# Single-residue changes in an antibody Fv directed at a Fusibacter HPr domain-containing protein

Target, an HPr domain-containing protein from Fusibacter (possibly one domain of it): MKFTINDAYGIHARVATQIVNLVDLYSGALILVVNGKRASGSSIIGLMQLETRKGDIVSLEYLKPMKNQFEFEKLLSKIIEG

Starting Fv, numbered sequentially along each chain: VH: EVKLEESGGGLVQPGGSMKLSCAASGFNFGKEDMDWVRQSPEKGLEWVAEIYSKLRNYAIHYAESVKGRFTVSRDDSKSSVYLQMNSLRAEDTGIYYCSGKALSYWGQGTLVTVSA VL: QVVLTQSPGIMSASPGEKVTITCSASSSVYNMYWFQQKPGTSPKLWIYSTSNLVSGVPARFRGSGSGTSYSLTISRMEAEDAATYYCQQDDKLPETFGGGTKLEIK

Backbone model:
């Protein structure tokens, strides 16, 4: 699934923290990919270093199965597209 | 190495009770959701119950066929998950597997036979 | 509950043949999962989230589909691929499995 960033400052510290907390809640292991750059969904610093901006497209690369993946992606959409 | 080992199966009469245990190692048990799945020749693979990690408040769900008769629980300090089975019926006969990490890991199973 | 119907129930394939196993859901689901089971062993997760191969699964395996129609494909059958394959969904409670497809080598 792909997500369009809606925050004016991209994935900044607050958004990155929300993403990491959601990934942890679902016991996830995944990579966010934006403009060819890659960052762990478990690393606040890594996500901020993607240097994203509003309108950038985020895609996900799952490293392991996730229970309730549909629910997770709906909540992630609210964080990123929000 | 991830390891799940079920125990507690055996022969039991209809209406009887039995408690299964599953000991886990080689992964962060406290952060993972756990499932019980059973298998029989008649019904194939059948999901029985799930218990979520502490992060998700140990939420529990049951298959309709076992609601009110089976109770799942876990003890994170022992890296173990349990299935208390009461009011057993012939159709509960099967191999019971403990599974974790979104069904990524399975034990070898323990046989439960419910027969008069 | 979501009923998963696998087809065929049993099939045989020669080495090198393309194999396709289907899983039809009674209502739409978000993803499909596939398990491989050999006699005397527990099921093993083989494909997750419809198309993602579990680490160590040979690249000849492919998962695909959406909605109510899903498939597992082996591009070139190998003797070691002989097993029973199950589809599974966890989108809607209760979680359900298909009845299995027994794949034999000729």
């Amino acid at each position: 699934m792909k997500f369009t960033i809606n925050d004016a400052y991209g994935i900044h510290a607050r958004v990155a923290t929300q993403i990491v907390n959601l990934v942890d809640l679902y016991s996830g292991a995944l990579i966010l990919v934006v403009n060819g750059k890659r960052a762990s969904g478990s690393s606040i610093i890594g996500l901020m270093q993607l240097e994203t901006r509003k309108g950038d497209i985020v895609s996900l690369e799952y490293l392991k199965p996730m229970k309730n993946q549909f629910e997770f992606e709906k909540l992630l959409s609210k964080i990123i597209e929000g | 190495e991830v390891k799940l080992e079920e125990s507690g199966g055996g022969l039991v009469q209809p209406g009887g009770s039995m408690k299964l245990s599953c000991a886990a190692s080689g992964f962060n048990f406290g952060k993972e959701d756990m499932d019980w799945v059973r298998q029989s020749p008649e019904k194939g693979l059948e999901w029985v119950a799930e218990i979520y990690s502490k992060l998700r408040n140990y939420a529990i769900h049951y298959a309709e066929s076992v609601k009110g008769r089976f109770t799942v629980s876990r003890d994170d300090s022992k890296s173990s998950v349990y299935l208390q089975m009461n009011s057993l019926r012939a159709e509960d006969t099967g191999i019971y597997y403990c599974s974790g990490k979104a069904l990524s890991y399975w034990g070898q199973g323990t046989l439960v036979t419910v027969s008069a | 509950q979501v009923v998963l119907t696998q087809s065929p129930g049993i099939m045989s394939a020669s080495p090198g043949e393309k194999v396709t196993i289907t899983c039809s859901a009674s209502s739409s689901v978000y993803n499909m999962y596939w398990f491989q089971q050999k006699p005397g062993t527990s099921p093993k997760l083989w494909i997750y989230s419809t198309s993602n191969l579990v680490s160590g699964v040979p690249a000849r395996f492919r998962g695909s589909g959406s909605g109510t129609s899903y498939s597992l494909t082996i591009s070139r059958m190998e003797a070691e691929d002989a097993a029973t394959y199950y589809c599974q969904q966890d989108d809607k409670l209760p979680e359900t499995f298909g009845g299995g497809t027994k794949l034999e080598i000729k």

All structures and effects on binding below were computed, not measured, and may be mistaken.

1. The first round tested light-chain p.Tyr30Glu in CDR-L1. The tyrosine lay against the target's helical residues Phe70 and Glu73 and was hydrogen-bonded to the latter. Computed binding went down, and the starting design remained the parent. Glutamate still touched Phe70 but lost Glu73, and a new hydrogen bond from light-chain Asp90 to the backbone of target Asn68 did not compensate. Losing the ring and its hydroxyl was the likely cost, perhaps compounded by placing an acid near Glu73.

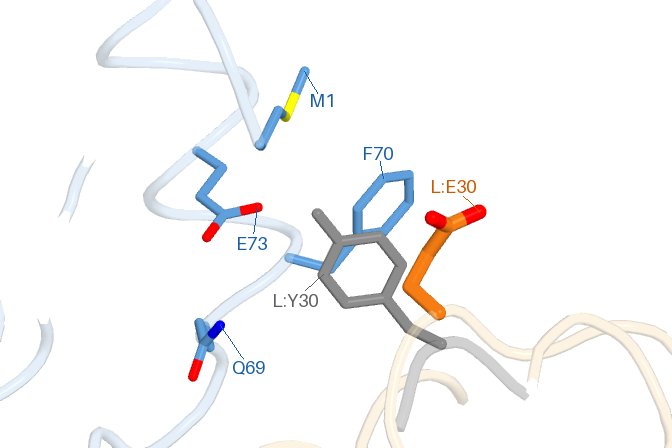
Light-chain p.Tyr30Glu beside target Gln69, Phe70 and Glu73, with the old side chain gray, the new one orange and target residues blue. These views use one predicted model apiece and draw its polar contacts as dashes; the text counts only contacts that most of the models share.

2. Heavy-chain p.Leu55Arg replaced a CDR-H2 leucine that only grazed target Asp24 and Leu25. The variant ranked about level with the parent and was not kept. Arginine formed a salt bridge with Asp24, donated a hydrogen bond to its backbone and rested against Leu25. These gains may have been offset by the cost of immobilizing and partly desolvating a flexible, charged side chain.

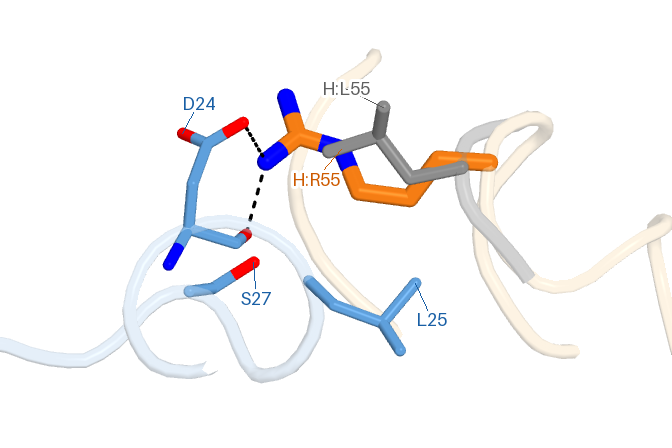
Heavy-chain p.Leu55Arg with target Asp24, Leu25 and Ser27.

3. Next came heavy-chain p.Arg56Lys, also in CDR-H2. The arginine lay along target Leu25 and Tyr26, with a hydrogen bond to Asn68 and a salt bridge to Glu71. The calculation had no clear preference, so the parent stood. Lysine preserved the packing but neither polar interaction, and the salt bridge between heavy-chain Glu32 and target Lys64 also disappeared. This suggested that the polar contacts of the guanidinium group contributed little overall.

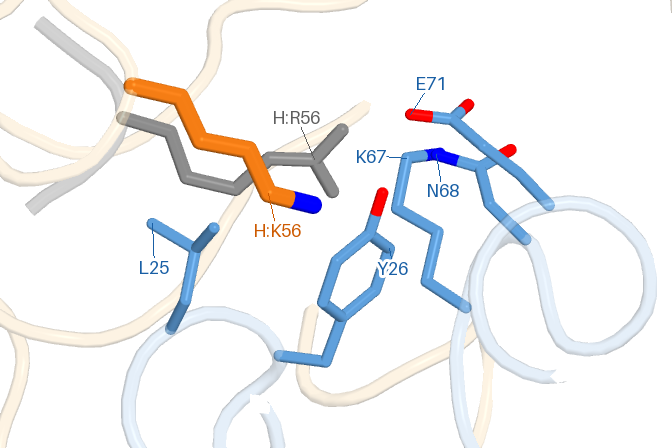
Heavy-chain p.Arg56Lys among target Leu25, Tyr26, Lys67, Asn68 and Glu71.

4. Heavy-chain p.Tyr52Asn removed a CDR-H2 ring that leaned on target Lys67 and hydrogen-bonded to Asn68. Computed binding was essentially unchanged, and arginine 56 and tyrosine 52 both stayed in the parent's heavy chain. The asparagine made no persistent contact with the target. Heavy-chain Glu32 exchanged its salt bridge with target Lys64 for a hydrogen bond to Ser27, while heavy-chain Lys31 lost its backbone hydrogen bond to that serine. The contacts did not explain why these losses were tolerated.

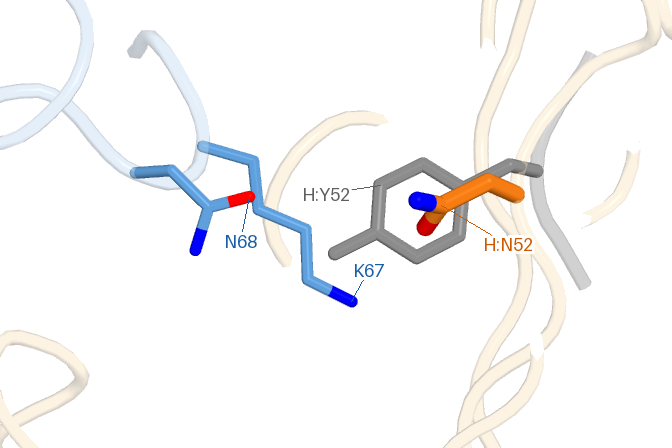
Heavy-chain p.Tyr52Asn with target Lys67 and Asn68.

5. Light-chain p.Ser49Asn enlarged a CDR-L2 residue that was hydrogen-bonded to target Gln69. The change was disfavored by the calculation and was dropped. Asparagine kept the bond, and light-chain Asn31 gained one to the same glutamine, so the contacts offered no explanation. The larger amide may simply have fitted less comfortably than a small hydroxyl.

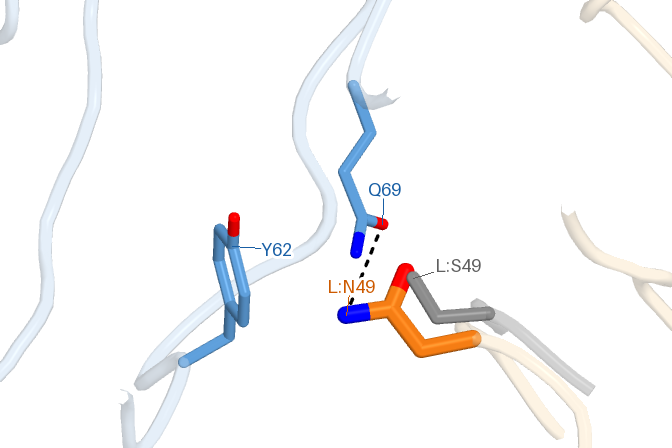
Light-chain p.Ser49Asn near target Tyr62 and Gln69.

6. Light-chain p.Glu95Gln neutralized a CDR-L3 carboxylate that formed a salt bridge with target Lys67. This was computed to be favorable, and the variant became the parent. Glutamine made only marginal contact with the lysine. Elsewhere, light-chain Tyr48 gained a hydrogen bond to the backbone of target Leu63, and heavy-chain Glu32 lost its salt bridge with Lys64. Because heavy-chain Asp35 and Glu50 already paired with Lys67, the light-chain acid may have cost more in desolvation and mutual repulsion than it returned.

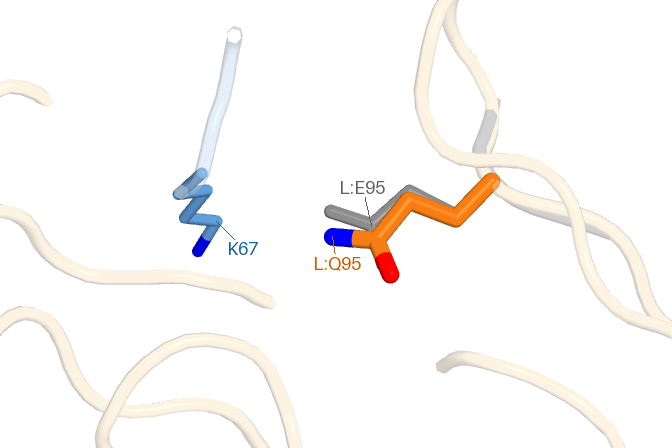
Light-chain p.Glu95Gln with target Lys67.

7. Heavy-chain p.Asp35Gly, in CDR-H1, removed another salt-bridge partner of target Lys67. By the model, the variant was far less likely to bind, and it was discarded. The complex could no longer be modelled with confidence, leaving no new contacts to interpret. The acids around Lys67 were apparently not interchangeable: Asp35 may have been central to holding the lysine, although glycine could also have left a cavity or loosened the antibody locally.

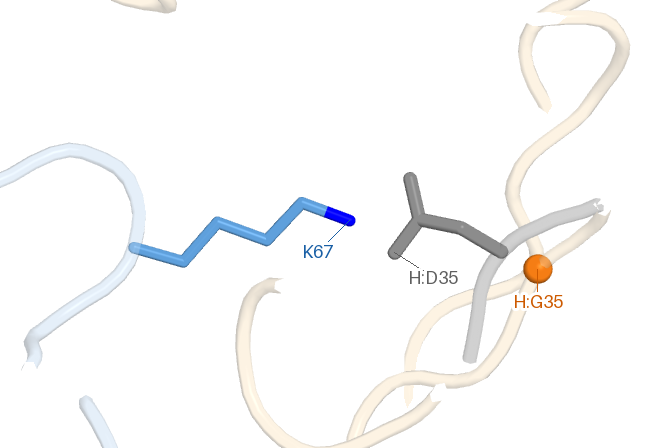
Heavy-chain p.Asp35Gly, overlaid on the parent's pose, with target Lys67.

8. Heavy-chain p.Leu55Arg was tested again, now alongside light-chain Gln95. As before, the leucine had only brushed target Asp24 and Leu25. Computed binding hardly moved, and the parent was retained. Arginine again made the salt bridge and backbone hydrogen bond to Asp24, and it packed against both target residues. Agreement between the two backgrounds suggested that extra polar contacts here were worth little.

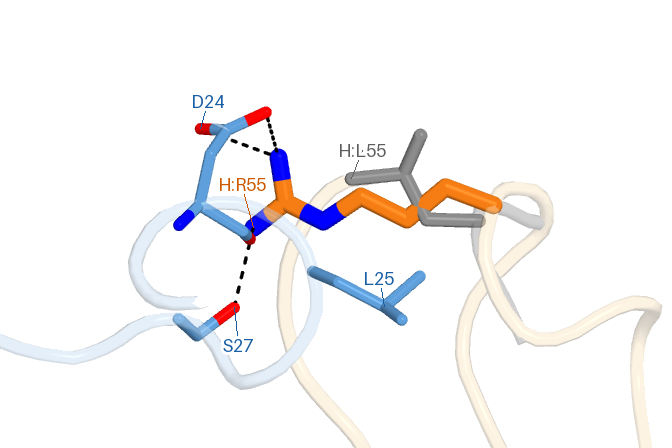
Heavy-chain p.Leu55Arg in the light-chain Gln95 background, with target Asp24, Leu25 and Ser27.

9. Heavy-chain p.Asp33Phe replaced a CDR-H1 aspartate that rested against target Lys67 without forming a salt bridge. The variant ranked higher and was carried forward. Phenylalanine kept the contact with Lys67 and extended to target Tyr26 and Ser27. Heavy-chain Leu55 also settled against target Asp24, and heavy-chain Arg56 gained a hydrogen bond to the backbone of Leu25. The ring probably filled space between Tyr26 and the aliphatic stem of Lys67, a setting better suited to a nonpolar group than to an unpaired carboxylate.

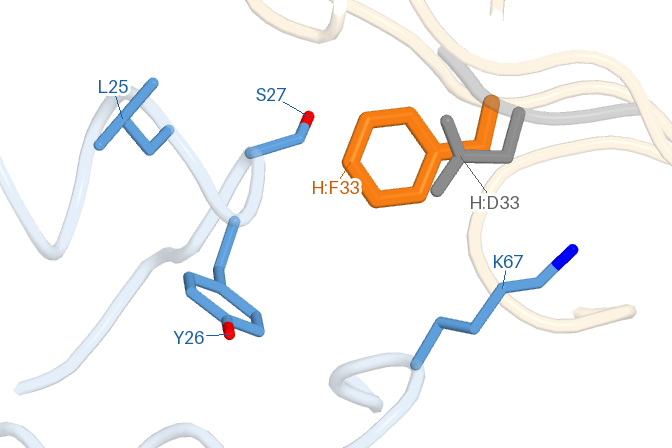
Heavy-chain p.Asp33Phe among target Leu25, Tyr26, Ser27 and Lys67.

10. Light-chain p.Tyr48Ala truncated a framework tyrosine that covered target Lys64 and Pro65 and, in this parent, hydrogen-bonded to the backbone of Tyr62. Computed binding fell sharply, and the change was rejected. Alanine retained only a faint contact with Pro65. Aromatic rings stack well on proline and on the methylenes of lysine, so the loss of that surface, together with the hydrogen bond, was the likely cause.

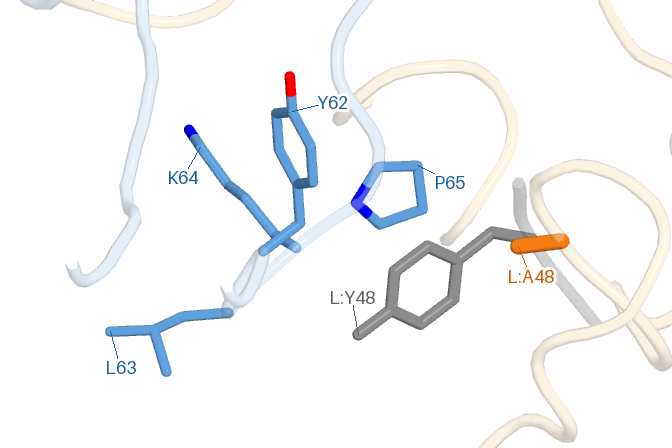
Light-chain p.Tyr48Ala facing target Tyr62, Leu63, Lys64 and Pro65.

11. Light-chain p.Tyr48Ile put a branched aliphatic group in place of the same ring, with its packing on target Lys64 and Pro65 and its bond to the Tyr62 backbone. This was computed to be unfavorable, though less so than alanine, and tyrosine stayed. Isoleucine kept the packing but could not make the hydrogen bond. Light-chain Tyr33 gained contact with target Pro65 and a hydrogen bond to Gln69, while heavy-chain Ala102 lost contact with Lys67. Hydrophobic bulk seemed to replace only part of what tyrosine supplied.

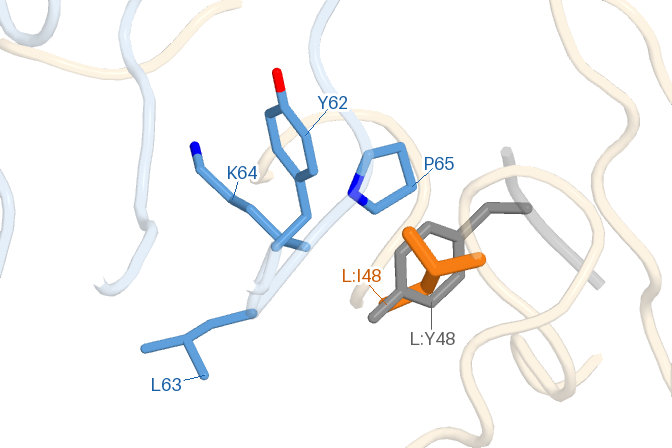
Light-chain p.Tyr48Ile facing target Tyr62, Leu63, Lys64 and Pro65.

12. Light-chain p.Tyr48Lys substituted a flexible cation for the tyrosine spanning target Tyr62, Lys64 and Pro65. The variant ranked far lower and was set aside. No reliable binding geometry emerged, so any explanation was tentative. Lysine offered no flat face for the proline and would have brought a positive charge close to target Lys64.

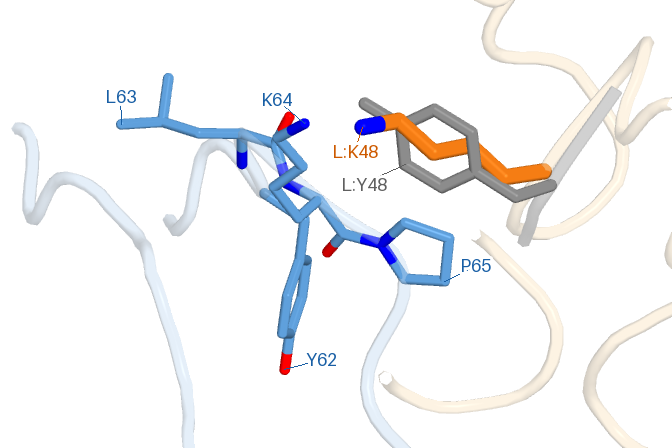
Light-chain p.Tyr48Lys, overlaid on the parent's pose, with target Tyr62, Leu63, Lys64 and Pro65.

13. Heavy-chain p.Lys101Gly removed a CDR-H3 side chain that lay against target Lys64, a pairing of like charges already present in the starting design. Computed binding went up, and this variant became the parent. Glycine scarcely touched target Pro65, while light-chain Tyr48 gained packing against target Tyr62. Relief of repulsion or crowding probably let the target loop sit more snugly, although added backbone freedom could also have contributed.

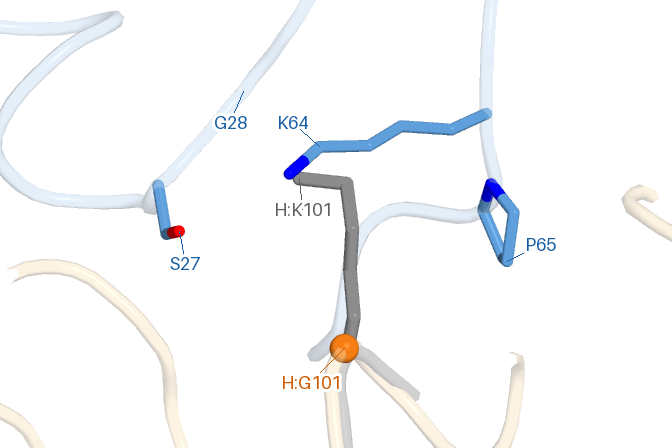
Heavy-chain p.Lys101Gly near target Ser27, Gly28, Lys64 and Pro65.

14. Light-chain p.Tyr30Gln revisited the CDR-L1 tyrosine, which now contacted target Gln69, Phe70 and Glu73 and was still hydrogen-bonded to Glu73. The calculation disfavored it, and the parent was kept. Glutamine touched only Phe70. Light-chain Asn31 lost its hydrogen bond to target Gln69, and light-chain Tyr48 lost its packing on Tyr62 and its bond to the Leu63 backbone. Heavy-chain Glu50, Leu55 and Ala102 gained packing on target Lys67, Leu25 and Met66, respectively. Since a neutral amide was disfavored as glutamate had been, the missing phenol ring explained both results better than charge alone.

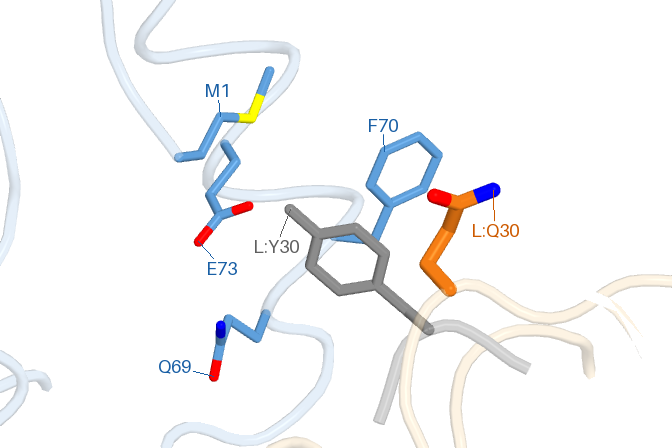
Light-chain p.Tyr30Gln beside target Gln69, Phe70 and Glu73.

15. Light-chain p.Tyr48Arg replaced a tyrosine that by now lay along target Tyr62 through Pro65 and hydrogen-bonded to the backbones of Tyr62 and Leu63. The model found the variant less likely to bind, and it was not adopted. Arginine kept the Tyr62 hydrogen bond and packed against Leu63, Lys64 and Pro65, but lost the Leu63 bond and the Tyr62 packing. Light-chain Tyr33 gained contact with target Pro65, and light-chain Ser49 lost its bond to Gln69. The planar guanidinium may have partly mimicked the ring, which would account for a milder penalty than with lysine.

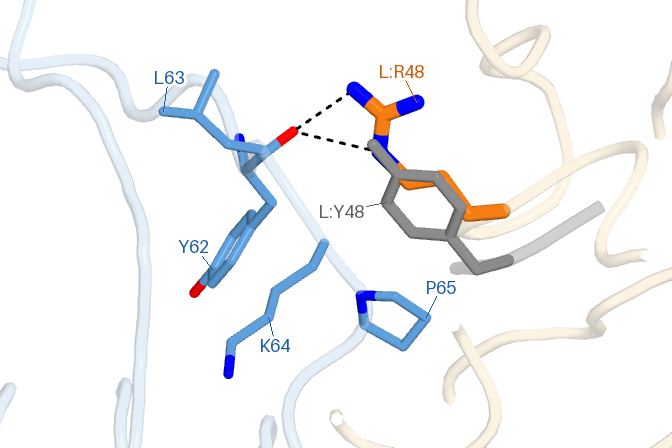
Light-chain p.Tyr48Arg facing target Tyr62, Leu63, Lys64 and Pro65.

The best design was the parent from round 13, which combined heavy-chain p.Asp33Phe/p.Lys101Gly with light-chain p.Glu95Gln. It ranked far higher than the starting design in predicted binding, and its interface was modelled with confidence.

Final Fv: VH: EVKLEESGGGLVQPGGSMKLSCAASGFNFGKEFMDWVRQSPEKGLEWVAEIYSKLRNYAIHYAESVKGRFTVSRDDSKSSVYLQMNSLRAEDTGIYYCSGGALSYWGQGTLVTVSA VL: QVVLTQSPGIMSASPGEKVTITCSASSSVYNMYWFQQKPGTSPKLWIYSTSNLVSGVPARFRGSGSGTSYSLTISRMEAEDAATYYCQQDDKLPQTFGGGTKLEIK

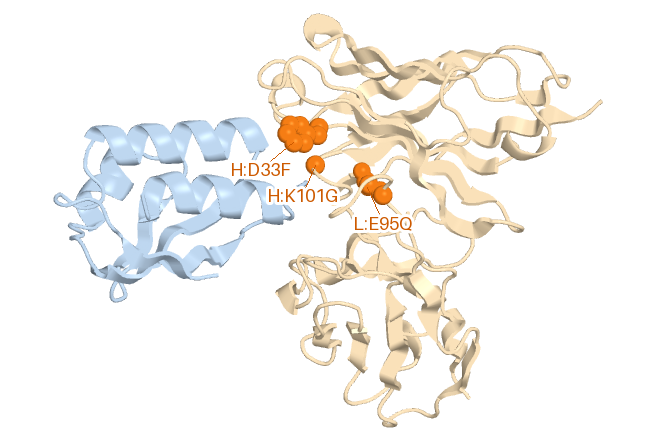
The final complex, with the target pale blue, the Fv pale orange and side chains that differ from the start shown as orange spheres.

Overall, the predictions favored a binder that gripped the target loop from Leu63 to Asn68 and placed aromatic rings on the neighboring surfaces. Target Lys67 called for acidic partners, supplied by heavy-chain Asp35, whose removal was very costly, and by the untested heavy-chain Glu50. Tyrosine was preferred at light-chain 48, along target Tyr62 to Pro65, and at light-chain 30, against Phe70 and Glu73. Phenylalanine at heavy-chain 33 suited the space between target Tyr26 and Lys67. The calculation also preferred neutral glutamine at light-chain 95, glycine at heavy-chain 101 and a small serine at light-chain 49, whereas the changes tried at heavy-chain 52, 55 and 56 mattered little. The features it disfavored were surplus acid around Lys67, positive charge beside Lys64, and the nonaromatic replacements tried for light-chain Tyr30 and Tyr48.